Substitutions in a minibinder against a cotton TF-B3 domain-containing protein

An arginine stands out at this binding site because it sits in a helix, while the rest of the site is built from strands and loops. It belongs to the target, a TF-B3 domain-containing protein from Gossypium (cotton), and the sequence shown may be a single domain of that protein. All structures and outcomes described here are computed predictions, and none is a laboratory measurement.

Target sequence: MEVIINEVVLEARHVQRWKFHDRSRTLPRVPIVLTVTEDENQWWRFECCLIEGGMHCIRCTEWSGFVGPRINARLTLYAQQDGENFHRMKVIMRD

Starting binder, 91 residues: DEELKDKILNLIDDIAEVFSKYMSEEEFDYIDKVEQDISKKFREYKKSGDEKYKEAIKETLREFLKELEKYKNHKAYEKTKKAIEDLIKQL

Backbone model:
């Protein structure tokens, strides 16, 4: 699976917003909502916009609620698979 | 020092945004590595109290400044340089 971001460490500074470079270059260059799941048991909707220079930014209450309990976790976000209308992620908690 | 760590990492994110349209994938990877290195050194400083980690953070920031010199003709360069130098002084 192609990655948007590989193993970013979530920190308190990410809670309000997260600016990132999409390594897959597959994200639409318009404001969108990313539907994201790790295991298809829980779903997240992250509001994502294009910012200056072609980078992206996620900033919404749902993102803040996701990051807050997961400080120091490592997040991998995957590009959308063909035929799916959502993104997979992997979250590795640190001890 | 957590507040200072956050200021440094947020500044590096903002710098990446300012210059992002000129940056290669390798330069984005470098930004990620710089941020991770700084976070690690702050964690080691918090754990040990050893001042060598603060000096290592300063050296990483000076190296980052040297890499930014390729943008010295960009209108945002002097402001960016000053902001990094000010943070080095707070360490």
């Amino acid at each position: 699976m192609e990655v948007i971001i590989n193993e970013v460490v979530l920190e308190a500074r990410h809670v309000q917003r997260w600016k990132f470079h999409d390594r897959s270059r597959t994200l639409p260059r318009v404001p969108i909502v990313l539907t994201v799941t790790e295991d298809e048991n829980q779903w997240w909707r992250f509001e994502c916009c294009l910012i200056e220079g072609g980078m992206h930014c996620i900033r919404c209450t749902e993102w803040s609620g996701f990051v807050g309990p997961r400080i120091n976790a490592r997040l991998t976000l995957y590009a959308q698979q063909d035929g799916e209308n959502f993104h997979r992620m992997k979250v590795i908690m640190r001890d | 020092d957590e507040e200072l760590k956050d200021k440094i990492l947020n500044l590096i994110d903002d710098i990446a945004e300012v210059f992002s349209k000129y940056m290669s994938e390798e330069e984005f990877d470098y930004i990620d590595k710089v941020e991770q290195d700084i976070s690690k050194k702050f964690r080691e400083y918090k754990k040990s109290g050893d001042e060598k980690y603060k000096e290592a953070i300063k050296e990483t920031l000076r190296e980052f400044l040297k890499e930014l010199e390729k943008y010295k003709n960009h209108k945002a360069y002097e402001k960016t340089k000053k902001a990094i130098e000010d943070l080095i002084k707070q360490l």

That arginine is the target's R13. At the start, binder L9 and N10 rest against it, while binder D13 and E35 form salt bridges with it. The binder's first helix also runs past target K19, I51, G53 and M55, and its second helix meets a target loop carrying H21, R23 and R25. Each mutant is compared with the parent, meaning the best design so far.

The first mutant has two substitutions: D to L at position 14 in helix 1, and E to R at position 25 in helix 2. In the parent, D14 forms a salt bridge with target K19, while E25 pairs with target R25 and lies against target H21, hydrogen bonding to it. The mutant scores below the parent and is dropped. It has no reliable bound position, so its contacts cannot be read. Both substitutions remove an acid from beside a positive residue, and the new arginine may add repulsion, so either could be responsible.

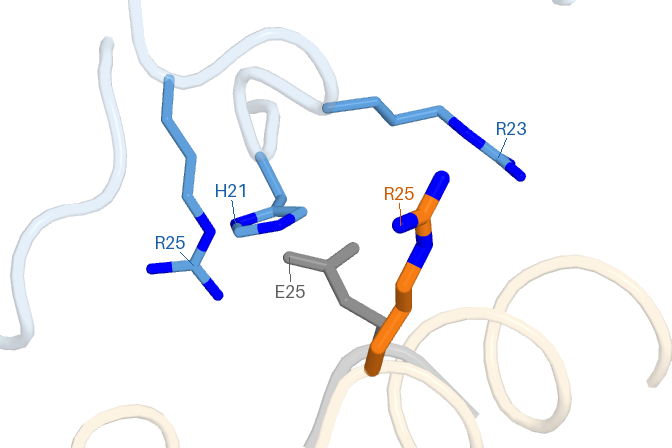
E to R at position 25 is laid onto the parent's pose near target H21, R23 and R25, with the old side chain gray, the new one orange and target residues blue. The close-ups each come from a single predicted structure, whose polar contacts are dashed; the discussion ignores those that don't recur across predictions.

Next come L to G at position 9 in helix 1 and E to D at position 25. L9 leans on target R13, and E25 engages target H21 and R25. Predicted affinity rises, and this mutant becomes the parent. G9 only grazes R13, while D25 keeps the hydrogen bond to H21 and the salt bridge to R25 and now rests against target R23. The shorter acid may fit this basic loop better, or removing leucine may give R13 room. The two effects are not separated.

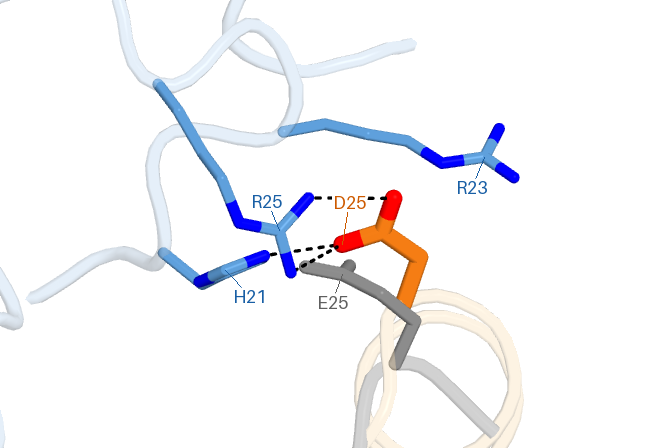
E to D at position 25 is shown with target H21, R23 and R25.

T to N at position 80 changes a helix 4 residue that has no lasting contact with the target. The mutant scores about level with the parent, which stays. Asparagine makes no steady contact either, as one would expect this far from the interface.

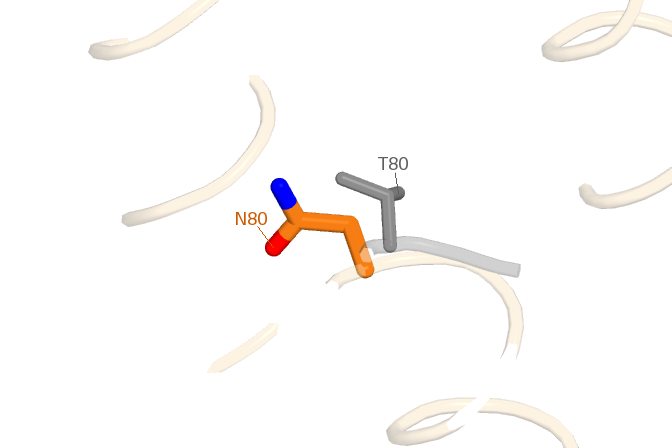
T to N at position 80 is shown, with no target residue near enough to draw.

D to N at position 32 removes the charge from a helix 2 residue that just brushes target I5. Predicted affinity is essentially unchanged, and D32 is kept. Asparagine brushes I5 in the same way, suggesting that charge matters little for a side chain this short here.

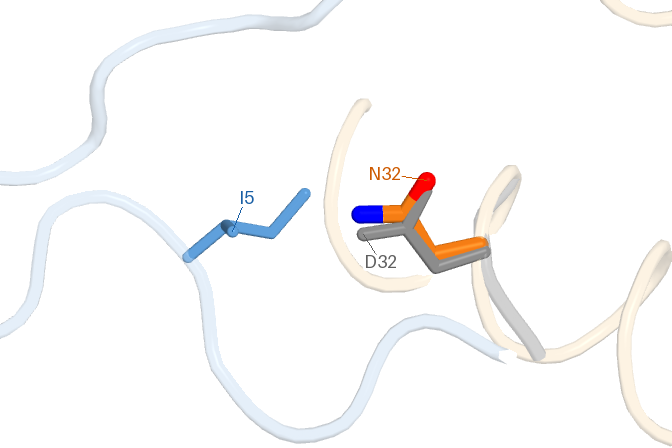
D to N at position 32 appears beside target I5.

K to E at position 40 reverses a charge farther along helix 2, where the lysine has no steady partner on the target. This mutant is superior by the score and becomes the parent. E40 forms a salt bridge with target R94, and an unfavorable approach between binder E17 and target E52 disappears. The likely benefit is that an acid now faces a positive residue.

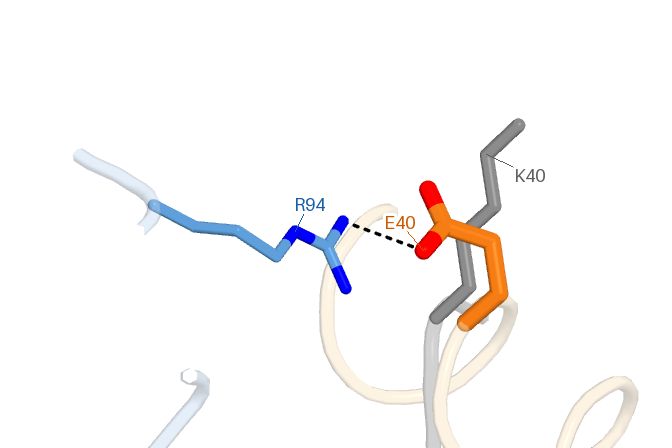
K to E at position 40 is shown with target R94.

The next mutant combines F to Y at position 28 with E to Q at position 35, both in helix 2. F28 sits against target H21 and M55, and E35 forms a salt bridge with target R13. The pair is expected to make little difference and is not carried forward. Y28 keeps the same packing, while Q35 hardly reaches R13. Also lost are contacts the parent has by now acquired: a hydrogen bond from the G9 backbone to R13, and a salt bridge from D25 to target R23. Either aromatic ring seems acceptable, but the contacts do not explain why the polar losses cost so little.

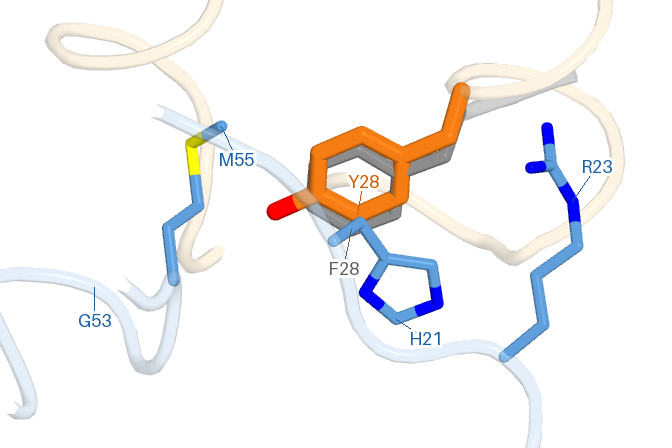
F to Y at position 28 is drawn among target H21, R23, G53 and M55.

N to Y at position 10 in helix 1 comes with D to M at position 32. N10 lies against target R13, and D32 lightly touches target I5. Predicted affinity falls sharply, so the parent stands. No dependable bound arrangement emerges. Tyrosine may crowd R13, or methionine may be a poor match for its surroundings, but neither is tested alone.

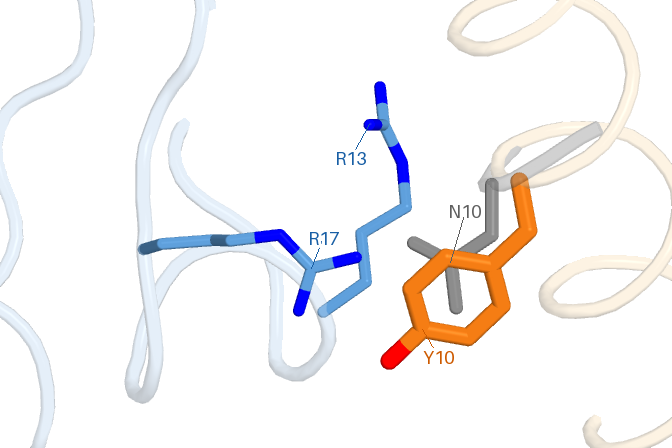
N to Y at position 10 is shown near target R13 and R17.

G to L at position 9 and D to E at position 25 restore the starting residues at those positions. The G9 backbone hydrogen bonds to target R13, while D25 hydrogen bonds to target H21 and pairs with target R23 and R25. The mutant scores far below the parent, so G9 and D25 remain. Leucine rests on R13 without the backbone bond, and glutamate keeps H21 and R25 but loses R23. Packing of binder E17 on target K19, and of binder S20 on target G53, also goes. The smaller residues, taken together, probably let both helices seat better.

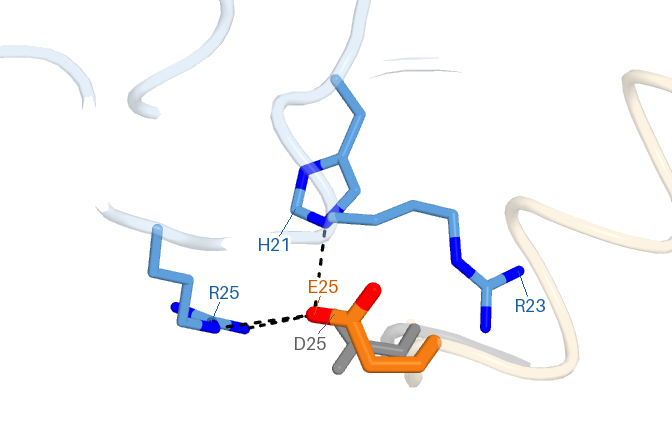
D to E at position 25 appears with target H21, R23 and R25.

T to I at position 60 alters a helix 3 residue with no sustained target contact. The mutant is comparable to the parent by the score, and threonine stays. Isoleucine does not engage the target either, which probably explains the indifference.

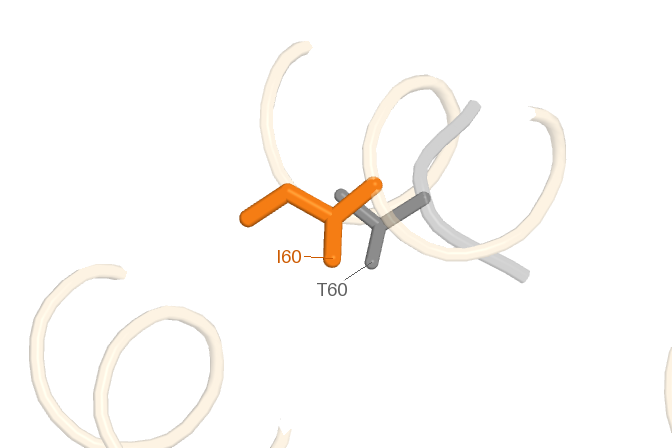
T to I at position 60 is shown, with no target residue within drawing range.

E to D at position 17 in helix 1 is paired with D to Q at position 32. E17 lies along target K19 and forms a salt bridge with it, while D32 grazes target I5. Predicted affinity rises greatly, and the mutant becomes the parent. D17 nestles against target I51, G53 and M55 and hydrogen bonds to the backbone of G53, G54 and M55. Q32 hydrogen bonds to the backbone of target N6 and E7. Glycines leave the main chain accessible, which plausibly suits a short carboxylate, and glutamine seems to reach a strand that aspartate and asparagine cannot.

The effects spread beyond these positions. Binder K5 gains a salt bridge with target E11, N10 a hydrogen bond to target R13, and A16 packing against target M55. Meanwhile binder S20 stops packing against target G53, and D25 loses its salt bridge with target R23. The gain belongs to the two substitutions jointly.

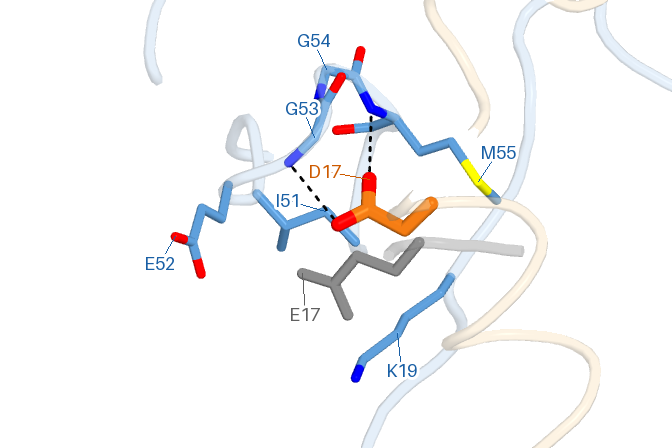
E to D at position 17 is shown with target K19, I51, E52, G53, G54 and M55.

Q to F at position 32 puts an aromatic ring in place of the amide that bonds to the backbone of target N6 and E7. This substitution is expected to hurt, and Q32 is retained. Phenylalanine only skims target H21 and M55, and binder S20 loses its packing against M55. Since this is a lone substitution, it is good evidence that glutamine contributes, most likely through hydrogen bonds the ring cannot make.

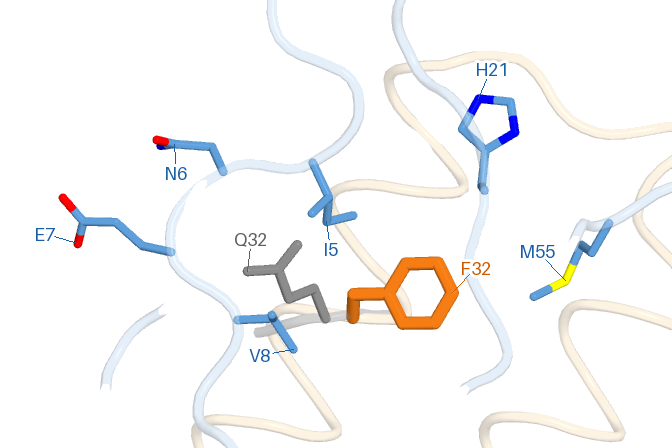
Q to F at position 32 is drawn with target I5, N6, E7, V8, H21 and M55.

D to M at position 17 and S to Y at position 20 both lie in helix 1. D17 bonds to the target backbone from G53 to M55, while S20 bonds to the G53 backbone and touches M55. The mutant is inferior by the score and is set aside. M17 still lies against target I51 and M55, and Y20 spreads over target H21, G53, G54 and M55, hydrogen bonding to H21. The backbone bonds are gone, however, as are the binder's K5 salt bridge to target E11 and its F28 packing on M55. Added bulk apparently fails to make up for those losses.

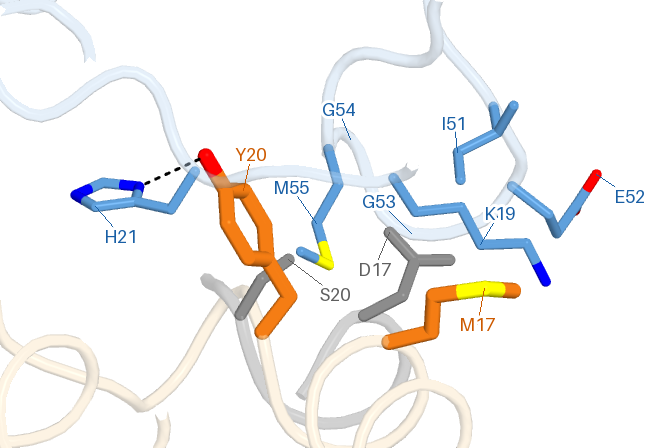
D to M at position 17 and S to Y at position 20 are shown with target K19, H21 and I51 through M55.

F to S at position 28 exchanges the ring lying against target H21 and M55 for a small polar side chain. Predicted affinity falls steeply, and the parent is unchanged. The binder can no longer be placed on the target with confidence. Given that tyrosine is tolerated in an earlier mutant, the likely need here is a large ring that fills the space against H21 and M55.

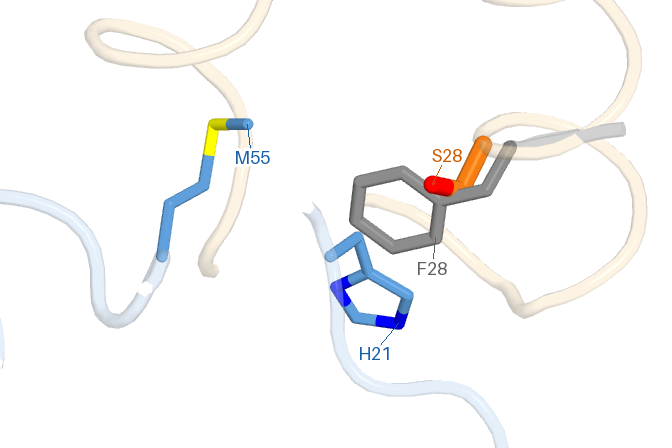
F to S at position 28 appears beside target H21 and M55.

Another mutant carries D to L at position 17 and Q to M at position 32. Both parent residues hydrogen bond to target backbone, D17 at G53 through M55 and Q32 at N6 and E7. The mutant is far inferior by the score and is discarded. Its bound position is uncertain. Leucine and methionine are roughly the size of the residues they replace, so the loss of polar groups is a more likely cause than a change in bulk.

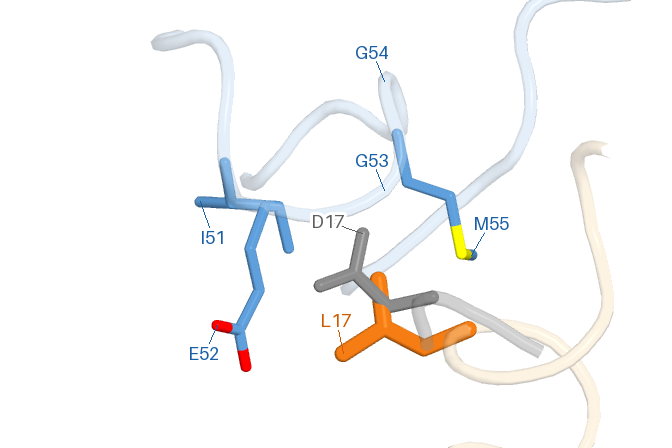
D to L at position 17 is shown with target I51, E52, G53, G54 and M55.

A to M at position 16 in helix 1 is combined with F to S at position 28. A16 touches target M55, and F28 touches target H21 and M55. The combination is expected to hurt badly and is not kept. Again no trustworthy complex is predicted. Serine at position 28 does this on its own, so methionine evidently fails to replace the ring, though its separate effect is unknown.

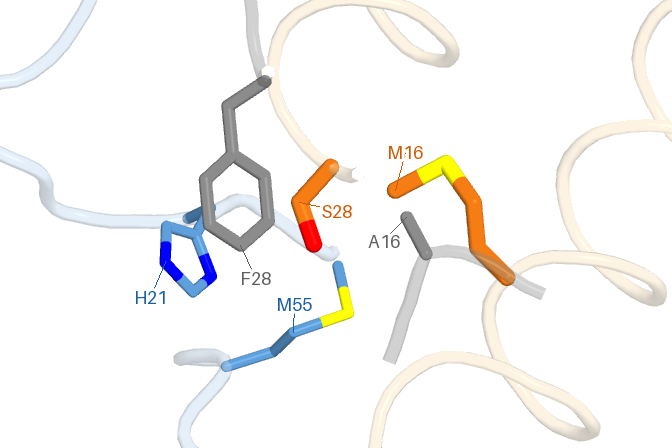
F to S at position 28 and A to M at position 16 are drawn with target H21 and M55.

S to F at position 20 comes with D to Y at position 25. S20 bonds to the backbone of target G53 and touches target M55, while D25 engages target H21, R23 and R25. This mutant scores far below the parent, which is retained. F20 covers target H21 and G53 through M55 without the backbone bond. Y25 rests on R25 and hydrogen bonds to it, but the salt bridge and the bond to H21 are lost, as is the bond from binder Q32 to the backbone of target E7. The large rings probably sacrifice well-placed polar contacts and shift helix 2, though their shares cannot be separated.

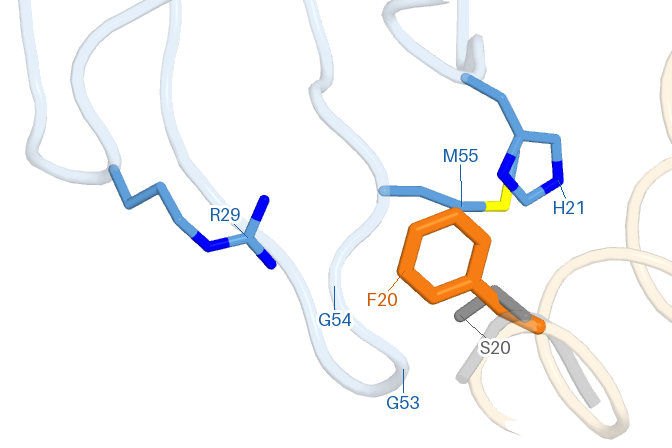
S to F at position 20 is shown with target H21, R29, G53, G54 and M55.

The best design overall carries L to G at position 9, E to D at position 17, E to D at position 25, D to Q at position 32 and K to E at position 40. It scores far above the starting design, and its interface is predicted with confidence.

Final sequence: DEELKDKIGNLIDDIADVFSKYMSDEEFDYIQKVEQDISEKFREYKKSGDEKYKEAIKETLREFLKELEKYKNHKAYEKTKKAIEDLIKQL

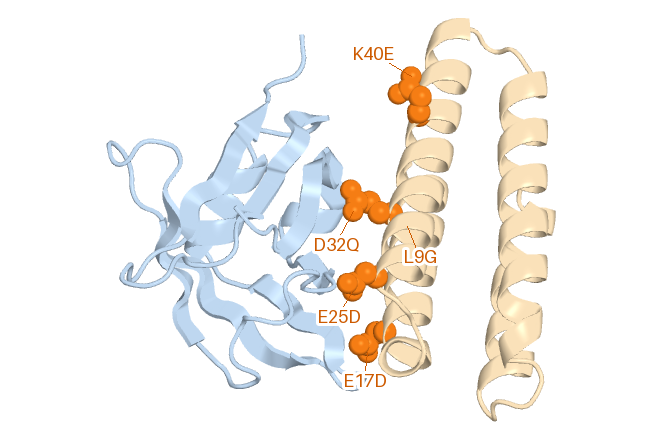
The whole final complex is shown with the target pale blue, the binder pale orange and the side chains that differ from the start as orange spheres.

The predictions favor a binder that hydrogen bonds to this target's exposed backbone and packs around its M55. That means aspartate at binder position 17 and serine at 20 for target G53 through M55, glutamine at 32 for target N6 and E7, and an aromatic ring at 28 against target H21 and M55. They also favor glycine at 9, beside target R13, together with aspartate at 25, facing the basic loop.

Binder acids at 13, 14, 29 and 35 complement the target's R13, K19 and R23, although the charge at 35 appears dispensable. Glutamate at 40 is favored over lysine, but its salt bridge to target R94 is not among the final contacts. Like charges remain close together, with binder R43 near target R94 and binder D6 near target E11.

The clearest things to avoid, because they are tested alone, are serine at 28 and phenylalanine at 32. Paired substitutions also argue against hydrophobic residues at 14 and 17, methionine at 32, large rings at 10, 20 and 25, and a positive charge at 25.